The binder covers a surface of a Pseudomonadota plasmid stabilization protein made of two helical stretches and a strand near the N-terminus. One helix presents several lysines, and the other offers a phenylalanine, a serine, a glutamate and an arginine.

Target sequence: MKYSLHPDAKQDMKEAATYYKERGGKRLAQTFFSDFERSISLLTQSPLLGASWLHNTRRLVMHHFPYSIVYKILDTKICVIAVSHNSRRPDYWKKRIQ

Starting nanobody sequence: QVQLQESGGGLVQAGGSLRLSCTTSGRTLFILGDSWFRQAPGEEREFVGAIRRALGTTYYADSVKGRFTISRDNAKNTFYLQMNSLKTEDTAVYYCAAKEIGDWEFSEDSFDYWGQGTQVTVSS

Backbone model:
């Protein structure tokens, strides 16, 4: 199964990576991307792996970082709605699904 | 902001081998993966193969499976195309390309950064 990133989810990824680069250098930011890539690979193999979540989405918590992949399953692909820090308001991305 | 530079092209006899290199520089933080494409005169640019940076997974066009191998040296920011058992139909300009975070598709339009190309000529 393929996946896509909502434009704002792509921005979420860039902001998180920039944050980790500033705190722990390029290597830490690359580790964040690697953790995301491993998580999305699991979701493309097993789309129901994430728990049911707000607004008819699913949520998979990333293994090594306090971030979650919020996604929807469409017929042929996984659509990533947000890559959200676990401390943010749970549905701040609500308007992305309209 | 990302620059790609191919090297290693040239003239080789059919059945021979050639190794292409692509060095990446600039702002590479958001690069998802790297790819090789090729274009013969009068034809469209076609996908040859790709490698995902995080997982190291490789992908190949059917026409090159078993003959071509992609690898990557992260320390040198360089990835390679090892071409074995070359055929005259492999004659083309070979381009390296890089893709930012996003959909993992192998169409030419899905790649964000391109090298200038290196000529590979396979003589019979």
């Amino acid at each position: 199964m393929k996946y896509s990133l909502h434009p704002d989810a792509k921005q979420d990824m860039k902001e998180a990576a920039t944050y980790y680069k500033e705190r722990g250098g390029k290597r830490l930011a690359q580790t964040f991307f690697s953790d995301f890539e491993r998580s999305i690979s699991l979701l493309t193999q097993s789309p129901l792996l994430g728990a049911s979540w707000l607004h008819n989405t699913r949520r998979l918590v990333m293994h090594h970082f306090p971030y979650s992949i919020v996604y929807k399953i469409l017929d042929t692909k996984i659509c990533v709605i947000a890559v959200s820090h676990n401390s943010r308001r749970p549905d701040y991305w609500k308007k992305r699904i309209q | 902001q990302v620059q790609l530079q191919e090297s290693g092209g040239g003239l080789v006899q059919a059945g021979g081998s050639l190794r292409l290199s692509c060095t990446t520089s600039g702002r590479t933080l958001f690069i998802l993966g790297d790819s090789w494409f090729r274009q013969a005169p009068g034809e469209e640019r076609e996908f040859v193969g790709a490698i995902r940076r995080a997982l190291g997974t490789t992908y190949y066009a059917d026409s090159v499976k078993g003959r071509f191998t992609i690898s990557r040296d992260n320390a040198k920011n360089t990835f390679y195309l090892q071409m074995n058992s070359l055929k005259t139909e492999d004659t083309a300009v070979y381009y390296c390309a890089a893709k930012e975070i996003g959909d993992w598709e192998f169409s030419e339009d899905s790649f964000d950064y391109w090298g200038q190309g290196t000529q590979v000529t396979v003589s019979s």

Residues are numbered sequentially along each chain, without an antibody numbering scheme. All structures and binding changes here are computed rather than measured. Each mutant is built on the running best and compared with it, beginning with the starting design.

## Mutant 1: L32Y+D103N

Binding is evaluated for L32Y+D103N, which is predicted neither to help nor to hurt. In the starting design, L32 in CDR1 rests against target E37, and D103 in CDR3 against target S4. The mutant cannot be placed reliably on the target, so the tie says little about what either position tolerates. The starting design stays.

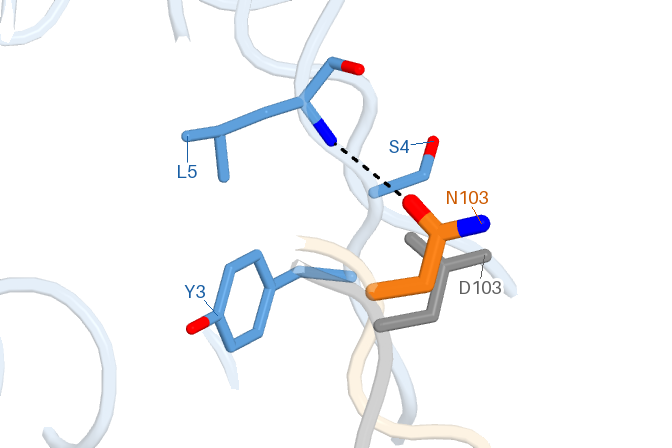
Binder mutation D103N is shown with the old side chain in gray, the new one in orange, and target Y3, S4 and L5 in blue. In every panel, a dashed line is a polar contact in that particular model; the text goes by what most predictions agree on, which may be fewer bonds.

## Mutant 2: L29I+F30Q

The prediction for L29I+F30Q is that binding is down. Both original CDR1 residues touch target F33, and binder F30 also meets target K14. The mutant's placement is uncertain. Reshaping one nonpolar side chain and making its neighbor polar may weaken this patch, but the two effects cannot be separated.

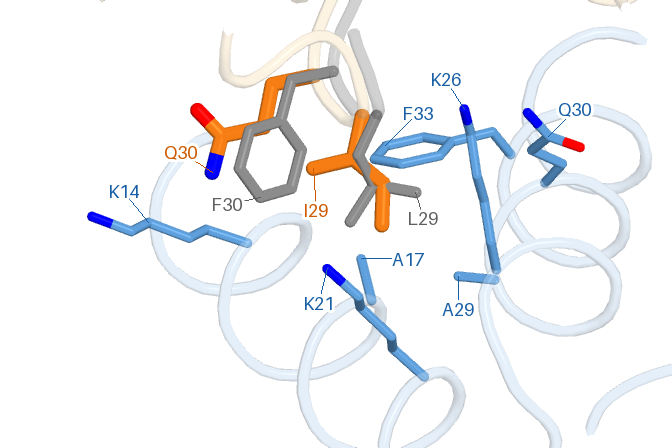
Binder mutations L29I+F30Q appear with target residues including K14, A17 and F33.

## Mutant 3: L29V

With L29V, binding is expected to decrease relative to the running best. Valine is shorter than leucine and branches closer to the backbone, so it may fail to reach target F33. No dependable model of the complex is available to confirm this.

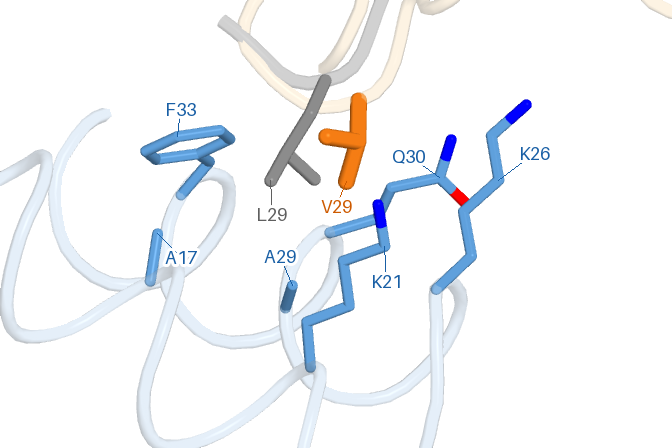
Binder mutation L29V appears with target residues including A17, K21 and F33.

## Mutant 4: E100Q+I101Q

On evaluation, E100Q+I101Q is predicted to hurt binding. In CDR3, E100 forms salt bridges with target K10 and K14, while I101 lies against target M13 and F33 and has a backbone hydrogen bond with target K10. The glutamines remove both a negative charge and a hydrophobic side chain. Either loss could matter, and the mutant's own contacts remain unresolved.

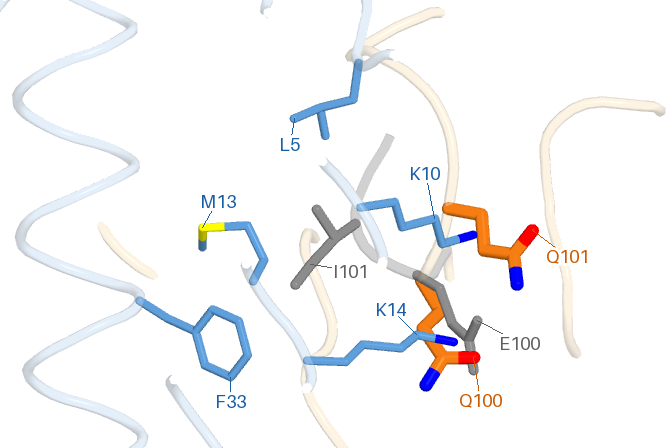
Binder mutations E100Q+I101Q are laid onto the earlier design's pose beside target L5, K10, M13, K14 and F33.

## Mutant 5: W104S

The call for W104S is that predicted binding is sharply up. The CDR3 tryptophan has no consistent target partner. The serine sits against target Y3 and hydrogen bonds to its backbone, including a main-chain to main-chain bond. Binder G102 gains a similar main-chain bond with target L5, binder A54 a backbone hydrogen bond with target S34, and binder L29 a contact with target A17.

Removing the bulky ring plausibly lets the loop lie along the target strand and pair with it. W104S is carried forward.

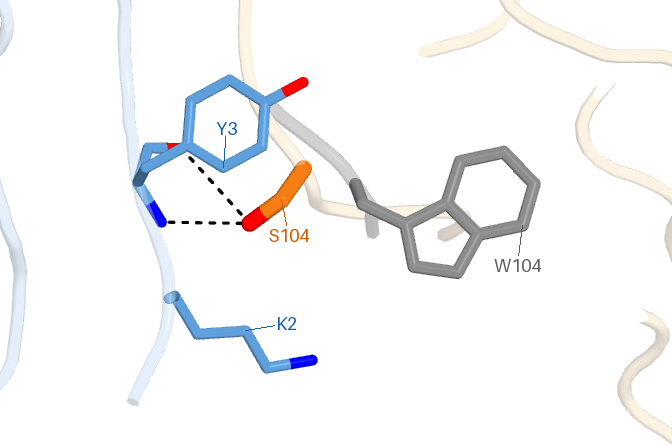
Binder mutation W104S is shown beside target K2 and Y3.

## Mutant 6: L29I

Once L29I is introduced, binding is expected to fall below the running best. Binder L29 contacts target A17, K21 and F33, bridging the two helices. Isoleucine instead meets target K26 and Q30, and the bond between binder A54 and target S34 disappears. As with valine, branching next to the backbone seems to suit this site poorly.

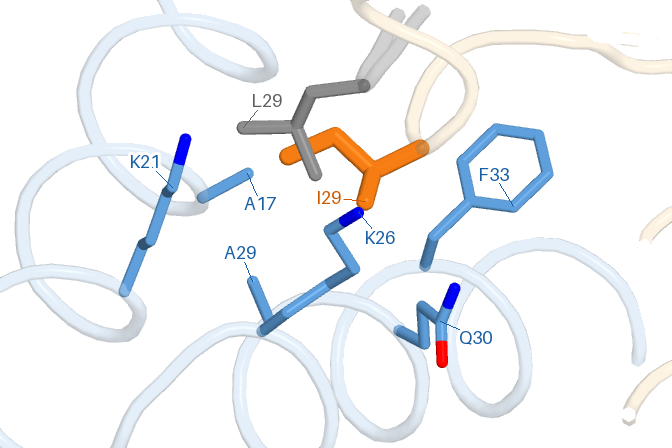
Binder mutation L29I is shown with target A17, K21, K26, A29, Q30 and F33.

## Mutant 7: A54S

Binding is evaluated for A54S, which is predicted to weaken it. This CDR2 alanine nestles against target F33, S34 and E37. Serine loses the contact with F33 and the backbone hydrogen bond with S34. Binder L55 also leaves target R38, although binder L29 picks up target A29. A hydroxyl may be unwelcome so close to the aromatic ring.

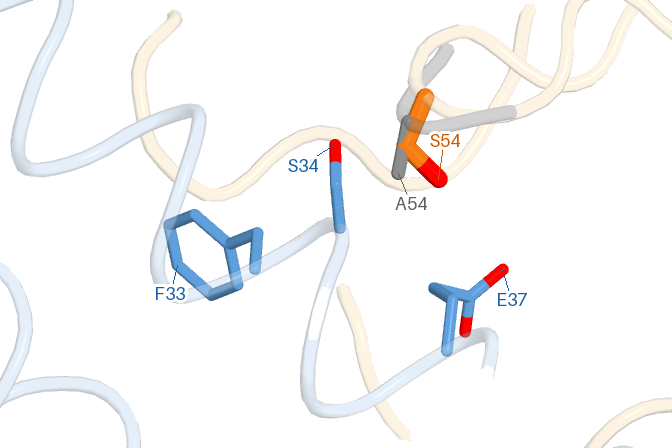
Binder mutation A54S is shown with target F33, S34 and E37.

## Mutant 8: L55T

For L55T, computed binding is down. The CDR2 leucine spans target S34, E37 and R38, whereas threonine holds no lasting contact. The main-chain bond between binder G102 and target L5 is also lost. Even charged residues have nonpolar stems, and leucine probably has the reach to cover them.

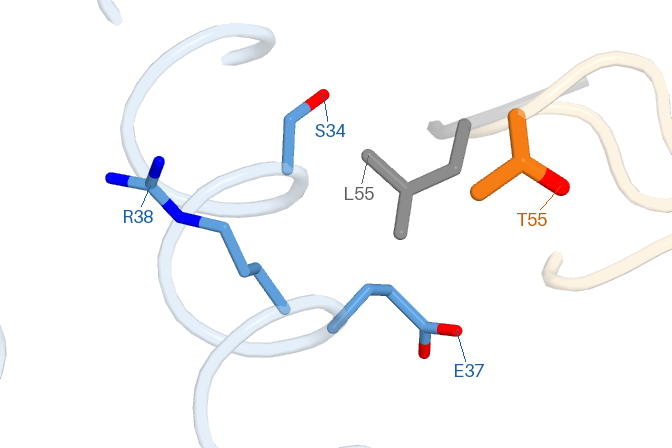
Binder mutation L55T is shown with target S34, E37 and R38.

## Mutant 9: G33T

With G33T, binding is expected to increase greatly over the running best. Neither residue at this CDR1 position makes a stable target contact, and the changes occur elsewhere. Binder L32 gains target F33, binder R52 hydrogen bonds to target Y3, and binder I101 reaches target K14. In exchange, binder L29 leaves target F33, and the backbone bonds from binder I101 and G102 to target K10 and L5, respectively, are lost.

Threonine restricts the backbone more than glycine does and may reposition the loops, though the contacts alone do not explain so large a gain. G33T joins W104S in the running best.

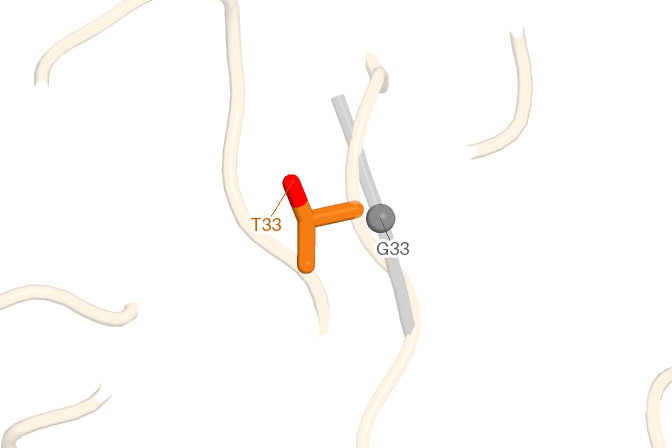
Binder mutation G33T is shown with no target residue near enough to draw.

## Mutant 10: I31V

On evaluation, I31V neither helps nor hurts predicted binding. Neither side chain at this CDR1 position engages the target consistently, which fits the lack of effect from trimming one carbon. The mutation is not kept.

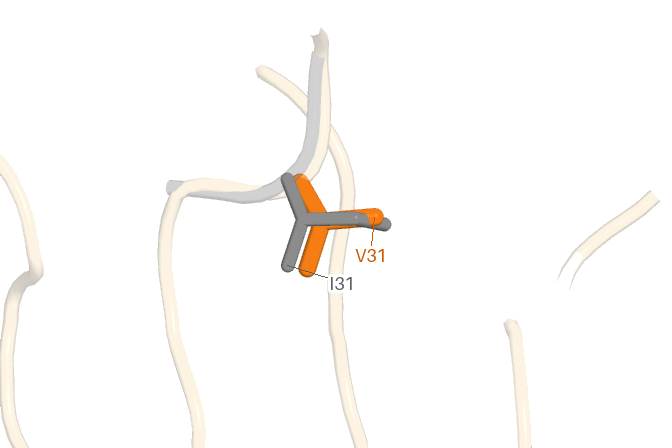
Binder mutation I31V is shown without target residues, as none lies close enough.

## Mutant 11: F30G

The prediction for F30G is that binding is far down. The binder's phenylalanine lies against target K14, and glycine leaves nothing in its place. Binder I101 also loses target K14 while gaining target L5 and F36, and binder L29 regains target F33. These new contacts apparently cannot replace a ring against the lysine, and glycine may loosen the loop as well.

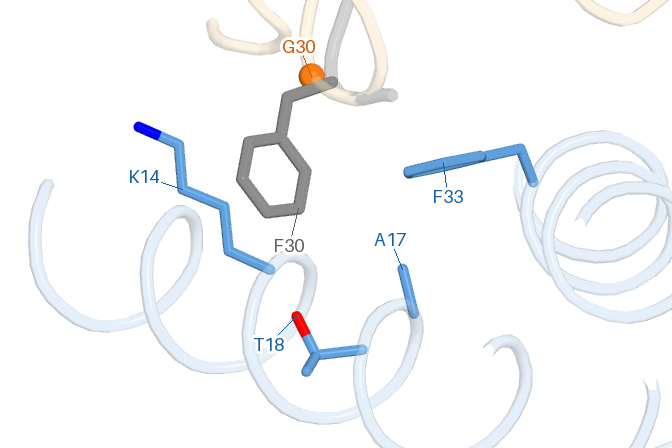
Binder mutation F30G is shown with target K14, A17, T18 and F33.

## Mutant 12: A54P+D103G

Once A54P+D103G is introduced, binding is expected to rise above the running best. Proline preserves alanine's contacts with target F33 and E37 and its backbone hydrogen bond with target S34. Binder D103 leans on target S4, whereas glycine only grazes target Y3, S4 and L5. Next to it, binder G102 gains a backbone hydrogen bond with target Y3.

Proline may stiffen CDR2 while keeping the site nonpolar, and glycine may help CDR3 settle along the strand. Neither can be credited alone, and both are carried forward.

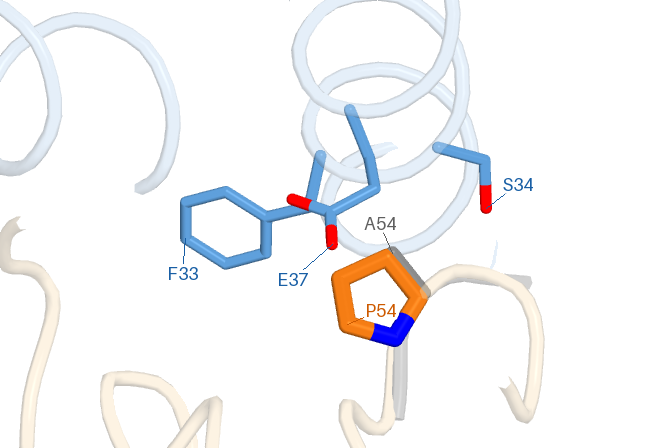
Binder mutation A54P is shown with target F33, S34 and E37.

## Mutant 13: G102W

Binding is evaluated for G102W, which is predicted to hurt it severely. Tryptophan trades glycine's backbone bond with target Y3 for contacts with target M13 and F33, and binder L29 gains target A17 and F33. However, binder R52 loses its salt bridge with target E37. Binder P54 also leaves that glutamate, and touches target S34 without its former hydrogen bond. The large ring seems to find hydrophobic surface at the cost of displacing CDR2.

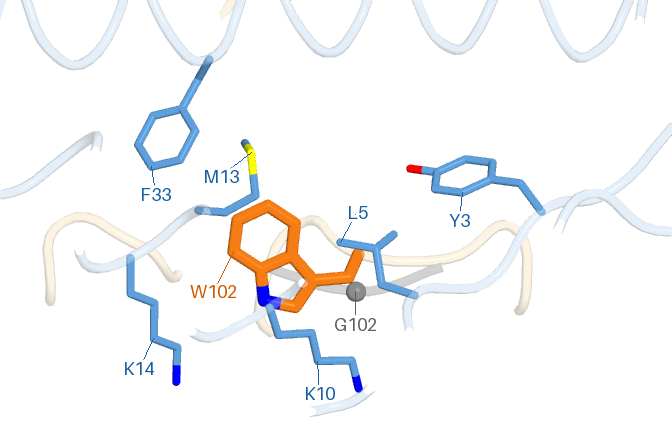
Binder mutation G102W appears with target residues including Y3, M13 and F33.

## Mutant 14: I101D

For I101D, modelled binding is steeply down. The isoleucine sits among target K10, M13, K14 and F33, and the mutant has no trustworthy placement. Aspartate might seem a good partner for the lysines, but burying a charge against methionine and phenylalanine is probably costly. This agrees with the earlier loss when glutamine occupies the position as part of a pair.

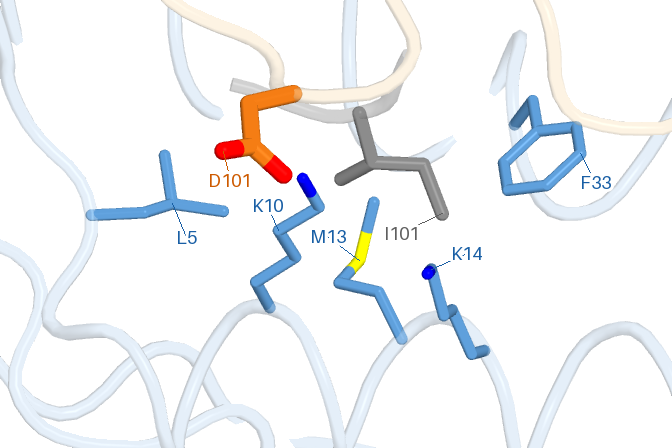
Binder mutation I101D is laid onto the earlier design's pose beside target L5, K10, M13, K14 and F33.

## Mutant 15: F30H+P54V

With F30H+P54V, binding is expected to drop far below the running best. Histidine still touches target K14. Valine meets target F33 and S34 but lacks proline's backbone hydrogen bond and its contact with target E37. Binder L55, I101 and G102 lose their links to target S34, K10 and Y3, respectively, while binder S104 gains target K2. The disturbance is widespread and cannot be assigned to either mutation alone.

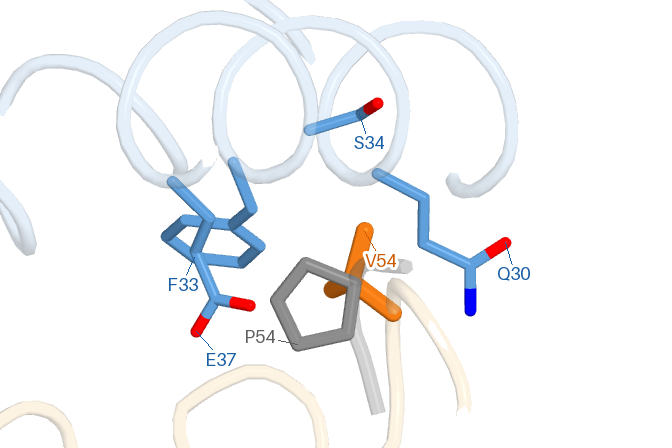
Binder mutation P54V is shown with target Q30, F33, S34 and E37.

## Mutant 16: L55T

Evaluated on the current running best, L55T is predicted to hurt binding. Threonine retains target E37 but gives up leucine's contacts with target S34 and R38, although binder P54 gains contact with S34. A loss in two backgrounds supports the inference that this position needs a longer nonpolar side chain.

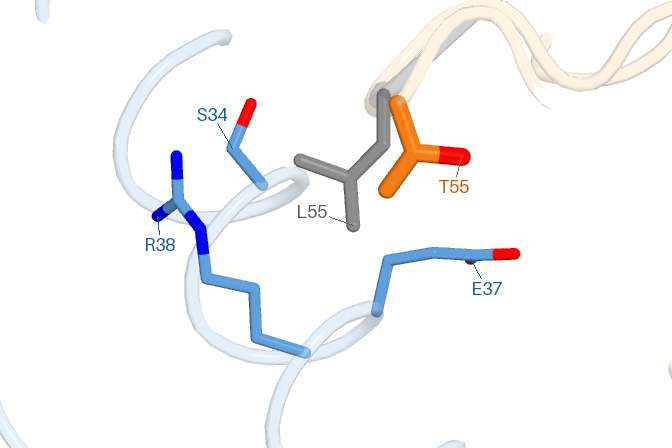
Binder mutation L55T appears beside target S34, E37 and R38.

## Mutant 17: F30D

The call for F30D is that predicted binding is heavily down. Aspartate forms a salt bridge with target K14 in place of the ring contact. Meanwhile, binder P54 loses target E37 and its hydrogen bond with target S34, which it now simply touches, and binder L55 loses that serine too. An exposed salt bridge competes with water and may be worth less than an aromatic ring covering the lysine's stem.

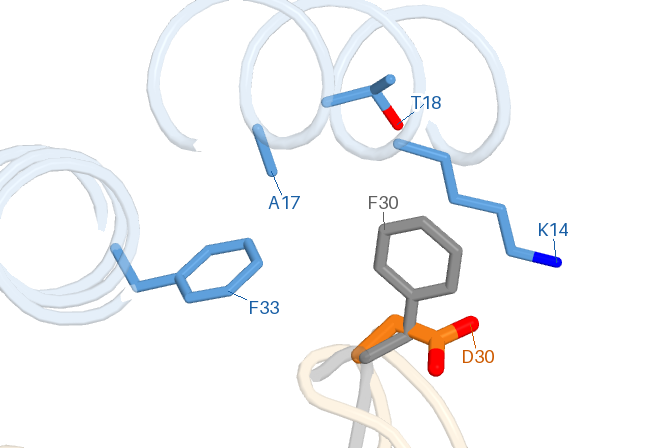
Binder mutation F30D is shown with target K14, A17, T18 and F33.

## The final design and what the target favors

The overall best design is G33T+A54P+D103G+W104S. It is predicted to bind far better than the starting design, and its interface is modelled with confidence.

Final sequence: QVQLQESGGGLVQAGGSLRLSCTTSGRTLFILTDSWFRQAPGEEREFVGAIRRPLGTTYYADSVKGRFTISRDNAKNTFYLQMNSLKTEDTAVYYCAAKEIGGSEFSEDSFDYWGQGTQVTVSS

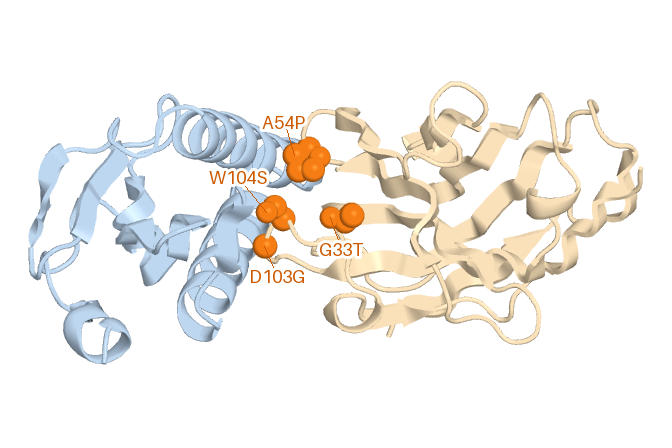
The whole final complex is shown with the target in pale blue, the binder in pale orange, and side chains that differ from the start as orange spheres.

Along the lysine-rich helix, the predictions favor nonpolar cover: binder L29 against target K21, an aromatic F30 against target K14, and a hydrophobic I101 among target K10, M13, K14 and F33. Binder E100 adds salt bridges with target K10 and K14. On the other helix, they favor a compact nonpolar residue, alanine or proline, at binder position 54, and leucine at position 55 across target S34, E37 and R38. Binder L32 covers target F33 and binder R52 pairs with target E37, though these two, like binder E100, are not tested individually.

Along the target strand, the predictions favor small residues that allow backbone hydrogen bonds to Y3, namely glycine at binder position 102 and serine at 104. They also favor threonine over glycine at binder position 33, away from direct contact. The benefit of binder P54 and G103 is seen only as a pair.

The changes to avoid in the binder, by these predictions, are bulky rings at 102 or 104, branching next to the backbone at 29 or 55, polar residues at 54 or 101, and loss of the phenylalanine at 30, even in exchange for a salt bridge.